Client: How can a binder grip a surface where nonpolar strand side chains lie among polar ones, bordered by charged loops? The target is a putative 3-methyladenine DNA glycosylase from Lactobacillus johnsonii: MNYTEFFTNRSTSEISKDLLGRTLSYNNGEEILSGTIVEAEAYVGVKDRAAHSYGGRRSPANEGLYRPGGSLYIYSQRQYFFFDVSCQEEGEPQGVLIRAIDPLTGIDTMIKNRSGKTGPLLTNGPGKMMQALGITSRKWDLVDLNDSPFDIDIDHKREIEEIVALPRVGINQSDPEWAQKKLRFIVSGNPYVSDIKKKDIKKNHGFI

The starting minibinder has 66 residues: NDEEFREGLLADLKTIRMIIAMLEKAVSAGDVSPAGSNDIANLTHLLGRAIRIAARRVREYKEAQQ

Co-folded model of the target and the binder:
């Protein structure tokens, strides 16, 4: 399977769930920084009141969502950057936001990039994750994943004990239907899931 | 052209060398058990991809010279 097939052959929600347990990697030119994806959110296009493409909005700032599935959409808010991959065919502006990874390689560099923070605080949120990876610009926005220094392992994933669907975080709350839609998917019990309570953390991090 | 091919292939080799170094470190100093070796699994996946990229570059360059 190639990235185009992976990011177009199913609903964006199913793609988002299937990303859990797969490794996201970034080659910074000196080492590989990587982690297992444990939290992802689906944004389902022009009818989605939480999506940047709601109502058919299209600008240079969100053009990545309109590119063919498997294209990077990197955007900024305040001081943070965010990592989305477009889903569906060109002109259909759906995407998946990667919200958290459970680190595998490059952890010392992630600690440096996060000003000495350790453990879940490295990558337990989408802005934190990108800061840990050392992403400080939109340089890779609009780039095909295949042509970027990023990799998502679509051939192998870790077996997950339980996936949980939850409402999305940090979205407009004025429309209860969309605010409450369960389009955020997590590896239950993983310590790197954003806002997880200590009592819910599992020793196996939610993997079998 | 020859210069673009040379530069591209040298960049591919740099990536391969970097992944091998990380993999050697992970094998030598890391947890190699099935449960603790997810970093080794990822690095071997990336090594395979990097080698295929280099191999494709060589093949396509030779085909273009026919």
């Amino acid at each position: 399977m190639n990235y185009t097939e992976f990011f177009t052959n199913r609903s964006t929600s199913e793609i988002s769930k299937d990303l859990l347990g797969r490794t996201l990697s970034y080659n910074n030119g000196e080492e590989i920084l990587s982690g297992t994806i444990v939290e992802a959110e689906a944004y389902v296009g022009v009818k989605d009141r939480a999506a940047h493409s709601y109502g058919g909005r299209r600008s240079p700032a969100n053009e990545g969502l309109y590119r063919p599935g498997g294209s990077l959409y990197i955007y900024s808010q305040r001081q943070y950057f965010f990592f989305d991959v477009s889903c569906q065919e060109e002109g259909e502006p759906q995407g998946v936001l990667i919200r958290a990874i459970d680190p595998l390689t490059g952890i010392d560099t992630m600690i440096k990039n996060r000003s000495g923070k350790t453990g879940p605080l490295l990558t337990n949120g989408p802005g934190k994750m990108m800061q840990a990876l050392g992403i400080t610009s939109r340089k890779w926005d609009l780039v095909d994943l295949n042509d970027s220094p990023f990799d998502i392992d679509i051939d192998h994933k870790r077996e997950i004990e339980e996936i949980v669907a939850l409402p999305r975080v940090g979205i407009n709350q004025s429309d209860p239907e969309w605010a409450q839609k369960k389009l955020r998917f997590i590896v239950s019990g993983n310590p790197y899931v954003s806002d997880i309570k200590k009592k819910d953390i599992k020793k196996n991090h939610g993997f079998i | 052209n020859d210069e673009e091919f040379r530069e591209g292939l040298l960049a591919d080799l740099k990536t391969i060398r970097m992944i091998i170094a990380m993999l050697e470190k992970a094998v030598s100093a890391g947890d190699v058990s099935p449960a603790g070796s997810n970093d080794i699994a990822n690095l071997t996946h990336l090594l395979g991809r990097a080698i295929r990229i280099a191999a494709r570059r060589v093949r396509e360059y030779k085909e273009a010279q026919q």

Consultant: The structures are computed, so every binding effect is a prediction, not a measurement. Each step is compared with the template, the best design so far.

Client: Binder Asp39, on helix 2, only grazes target Leu104 and Thr105. Does the Asp39Tyr variant lose affinity?

Consultant: Yes, predicted affinity falls sharply. Tyrosine rests against both, but the binder shifts and its Met18 and Met22 leave target Ile32. Accommodating the ring may cost more than it returns here.

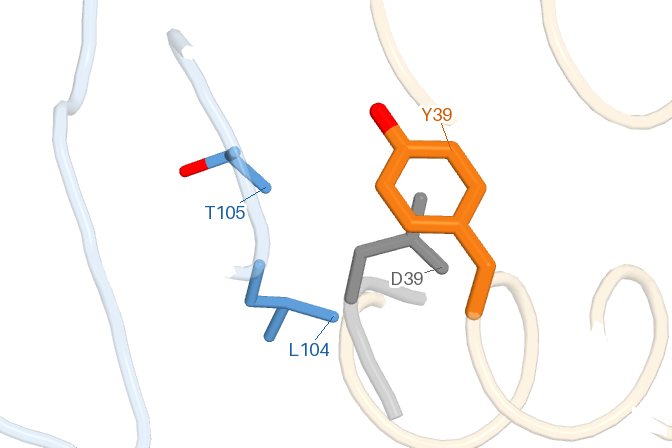
Asp39Tyr, old side chain gray and new orange, with target Leu104 and Thr105 in blue. These views use one predicted model apiece and draw its polar contacts as dashes; the text counts only contacts that most of the models share.

Client: Binder Met22, on helix 1, touches target Glu31 and Ile32. Comment on whether Met22Trp favours or disfavours binding.

Consultant: It strongly disfavours predicted binding. No reliable arrangement emerges, perhaps because the rigid indole cannot fit where flexible methionine does.

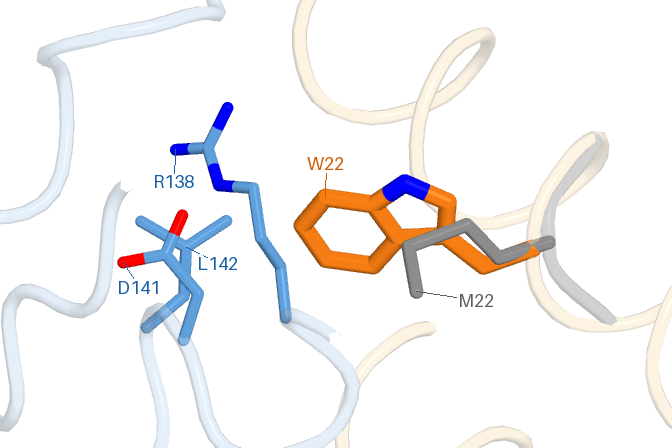
Met22Trp, binders superimposed, with target Arg138, Asp141 and Leu142.

Client: Binder Asn42, on helix 2, touches target Thr23 and hydrogen-bonds to Ser25 and Ser34. Does Asn42Trp weaken or strengthen binding?

Consultant: It strengthens predicted binding and enters the template. Tryptophan spans target Thr23, Ile32, Ser34, Thr105 and Asp153, and that coverage probably outweighs the lost hydrogen bonds. Binder Lys14 and Thr15 also gain polar contacts.

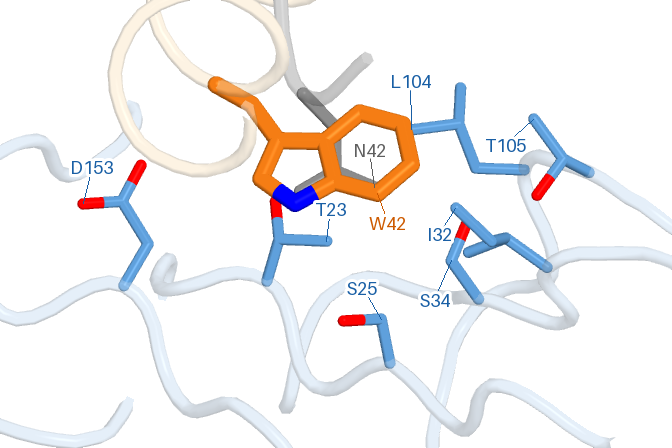
Asn42Trp with target Thr23, Ile32, Ser34, Thr105 and Asp153.

Client: Binder Asn38 touches target Arg158, binder Ala41 meets target His156 with a backbone hydrogen bond, and binder Lys62 has no lasting partner. Tell me whether Asn38Phe/Ala41Ser/Lys62Ile gains or loses affinity.

Consultant: Neither; predicted affinity is about unchanged, so the template stays. Phenylalanine lies along target His156, Lys157 and Arg158, serine keeps the contact without the hydrogen bond, and isoleucine stays free. Gains and losses may cancel.

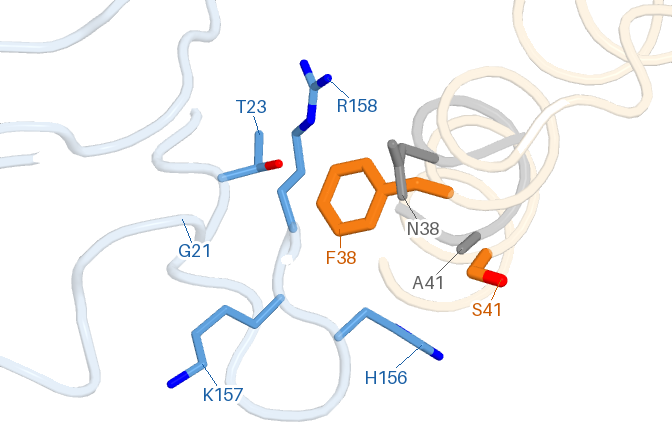
Asn38Phe/Ala41Ser with target His156, Lys157 and Arg158.

Client: Binder Val27, on helix 1, makes no persistent target contact. Could Val27Ile weaken the interaction?

Consultant: Unlikely; it is expected to stay similar, and valine remains. Isoleucine also finds no partner, presumably why it matters little.

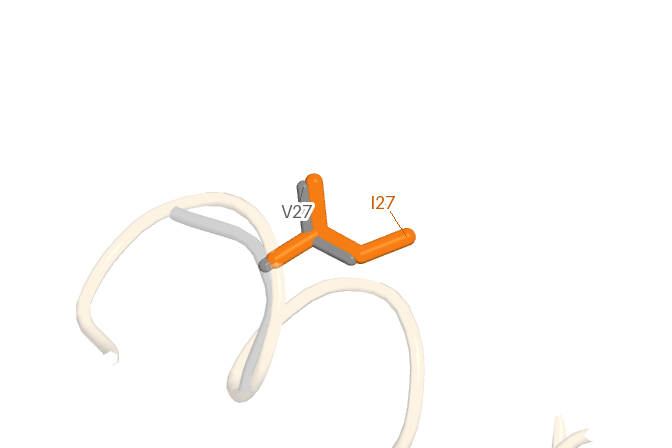
Val27Ile, with no target residue nearby.

Client: Binder Ala35, on helix 2, also lacks a partner. Does Ala35Asp lose affinity?

Consultant: Yes, modelled affinity is lost. Aspartate engages nothing, while nearby binder residues lose contacts with target Ile32, His156 and Arg158. No direct contact explains the disturbance.

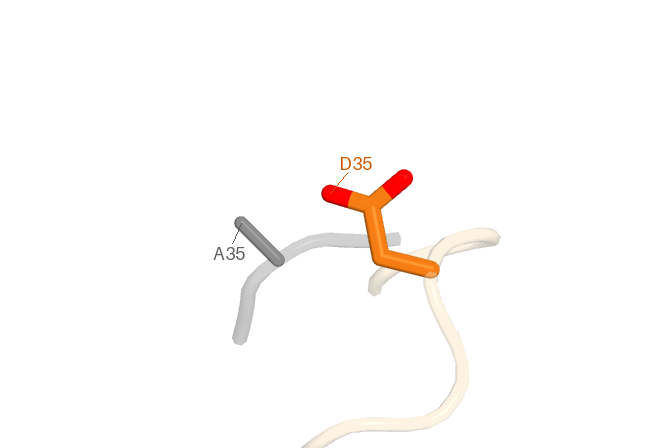
Ala35Asp, binders superimposed, with no target residue nearby.

Client: Binder Leu9, on helix 1, sits outside the interface. Comment on whether Leu9Met favours or disfavours binding.

Consultant: It does neither in the prediction, so leucine stays. Methionine likewise seems too remote to contribute.

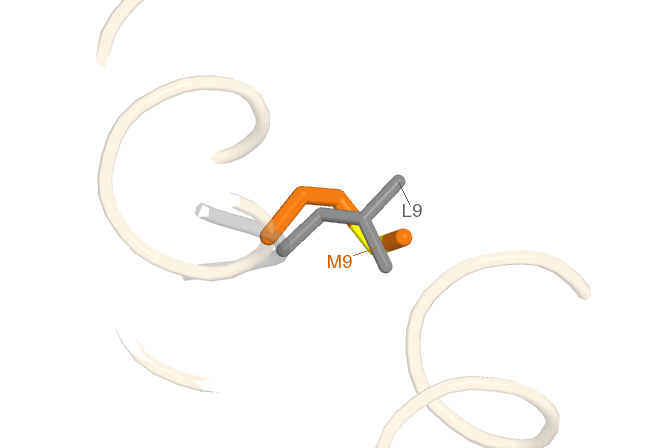
Leu9Met, with no target residue in range.

Client: On helix 2, binder Pro34 and Glu60 lack steady partners, while Asn38 touches target Arg158. Does Pro34Lys/Asn38Phe/Glu60Arg weaken or strengthen binding?

Consultant: It strengthens computed binding, and all three join the template. Lysine forms a salt bridge with target Glu159 and touches Ile208, hydrogen-bonding to its backbone. Phenylalanine lines target His156 through Arg158, and arginine pairs with target Asp147. Complementing the acidic loops plausibly helps, though no replacement can be credited alone.

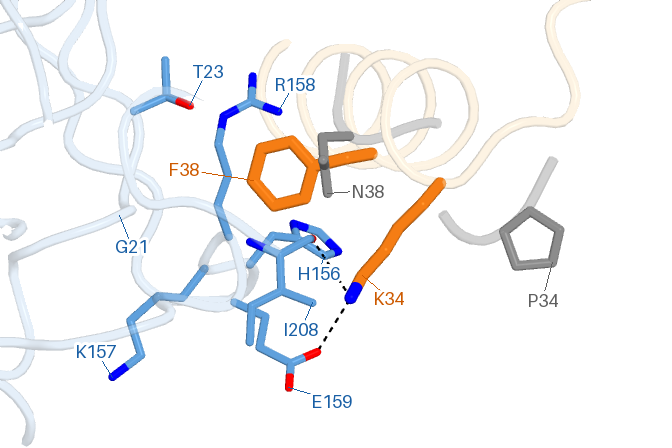
Pro34Lys/Asn38Phe with target His156, Lys157, Arg158, Glu159 and Ile208.

Client: Binder Lys34 and Phe38 hold those loop contacts, and Trp42 covers the target's strands. Tell me whether Lys34Pro/Phe38Asp/Trp42Asn gains or loses affinity.

Consultant: It loses a great deal of predicted affinity. Proline and aspartate find no partners, asparagine touches only target Leu104, and the binder moves. Removing several anchors together is the likely cause, but their shares are unknown.

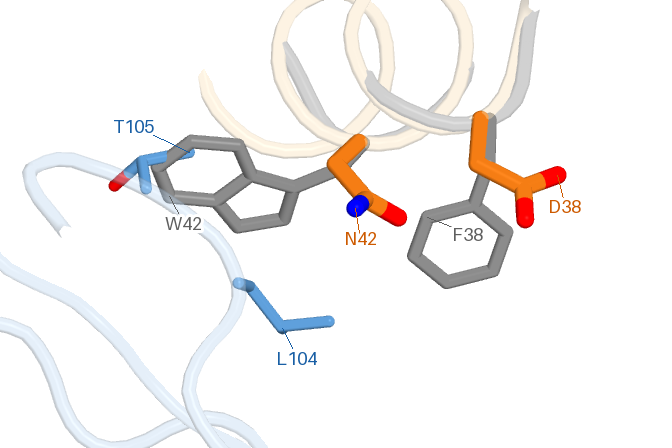
Phe38Asp/Trp42Asn, binders superimposed, with target Leu104 and Thr105.

Client: Binder Phe38 lies against target His156, Lys157 and Arg158. Could Phe38Glu weaken the interaction?

Consultant: Yes, it is predicted to weaken it. Glutamate gains a salt bridge with target Arg158 but leaves Lys157, and binder Trp42 loses target Ile32 and Leu104. An exposed charge pair apparently cannot replace a ring lying along these side chains.

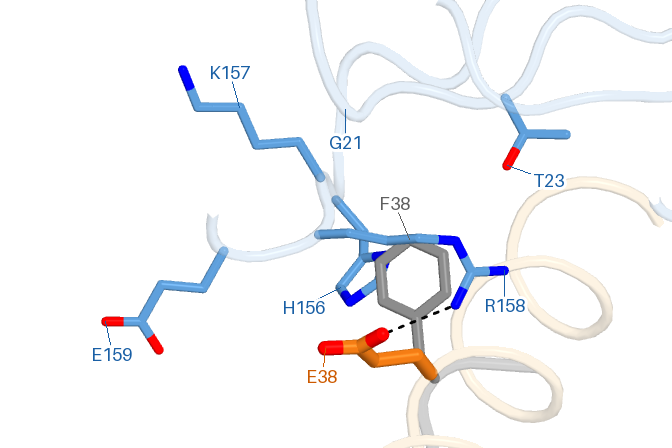
Phe38Glu with target His156, Lys157 and Arg158.

Client: Binder Lys14, on helix 1, hydrogen-bonds to the backbone of target Gly29 and pairs with Glu30. Does Lys14Leu lose affinity?

Consultant: Yes, the predicted loss is large, and no dependable placement emerges. Leucine's side chain can make neither interaction, suggesting that lysine helps moor helix 1 to this acidic loop.

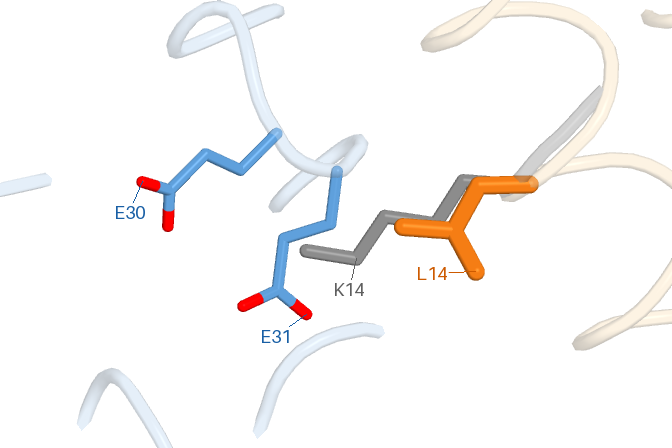
Lys14Leu, binders superimposed, with target Glu30 and Glu31.

Client: Binder Thr15 hydrogen-bonds to target Asn27, binder Ala41 touches target His156, and binder Trp42 spans the strands. Comment on whether Thr15Met/Ala41Tyr/Trp42Gln favours or disfavours binding.

Consultant: It heavily disfavours modelled binding. Methionine touches target Asn27 and Gly29 through Glu31, tyrosine has no partner, and glutamine hydrogen-bonds to target Thr23 and Thr36. The binder shifts and its Lys14 loses hold. Losing the indole may contribute, but the effects cannot be separated.

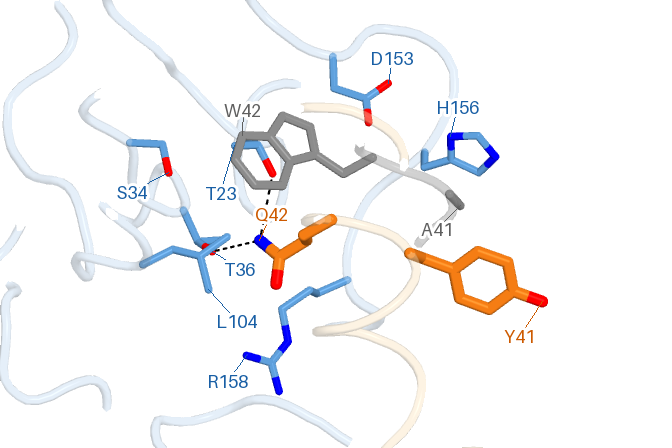
Ala41Tyr/Trp42Gln with target Thr23, Thr36, Leu104 and His156.

Client: Binder Thr15, on helix 1, has that hydrogen bond to target Asn27. Does Thr15Asn weaken or strengthen binding?

Consultant: It weakens predicted binding, although the bond survives. Binder Met18 leaves target Glu30 and binder Met22 leaves target Thr105, while other contacts form. Threonine's branched shape may fit better, but the contacts give no clear reason.

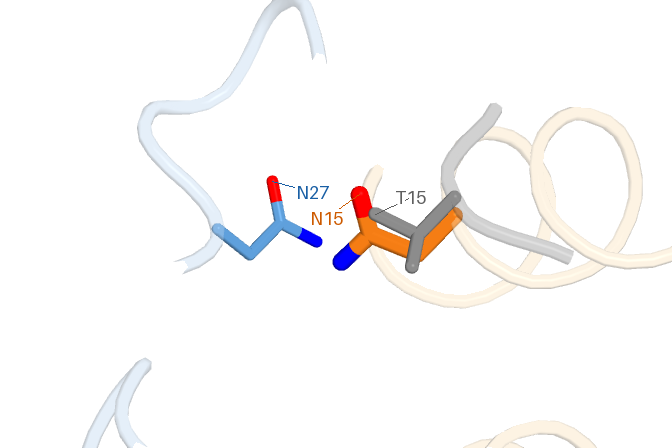
Thr15Asn with target Asn27.

Client: In the current template, binder Asp39 forms a salt bridge with target Arg158. Tell me whether Asp39Tyr gains or loses affinity.

Consultant: It gains predicted affinity and is kept. Tyrosine again rests on target Leu104 and Thr105, now without displacing the binder, although binder Lys34 loses its hydrogen bond to target Ile208. The replacements adopted since the first step probably steady an arrangement with room for the ring.

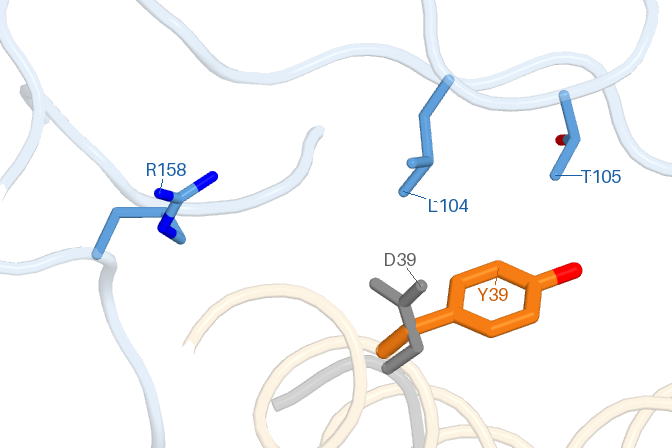
Asp39Tyr with target Leu104, Thr105 and Arg158.

Client: Which design comes out best?

Consultant: This last one, carrying Pro34Lys/Asn38Phe/Asp39Tyr/Asn42Trp/Glu60Arg, is predicted to bind far better than the start, with a confidently modelled interface: NDEEFREGLLADLKTIRMIIAMLEKAVSAGDVSKAGSFYIAWLTHLLGRAIRIAARRVRRYKEAQQ

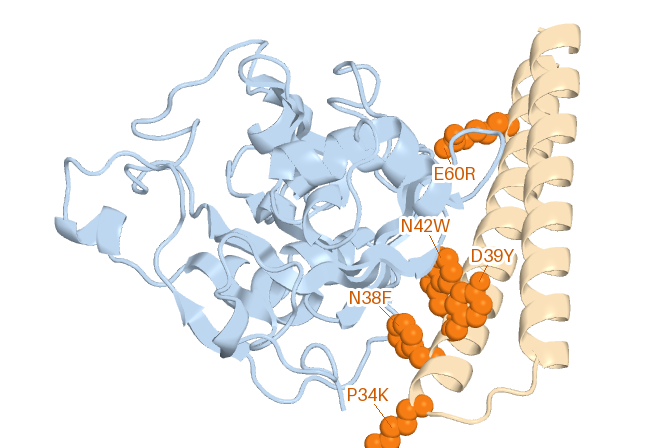
The final complex, target pale blue and binder pale orange, with side chains that differ from the start as orange spheres.

Client: What does this target want from a binder?

Consultant: The predictions favour an aromatic centre on binder helix 2: Trp42 across the strands, Phe38 along target His156 through Arg158, and Tyr39 on target Leu104 and Thr105, though tyrosine helps only in the later template.

Around it they favour positive side chains facing acidic loops, with binder Lys14, Lys34 and Arg60 meeting target Glu30, Glu159 and Asp147 respectively; only Lys14 is tested alone. Binder Thr15 suits target Asn27. Binder His45, Leu46 and Arg49 surround target Asp151, and binder Met18 and Arg56 add further contacts, but no step varies them.

They argue against tryptophan at binder position 22, leucine at 14, asparagine at 15, acids at 35 or 38, and smaller polar side chains at 42. Conservative replacements outside the interface offer little predicted benefit.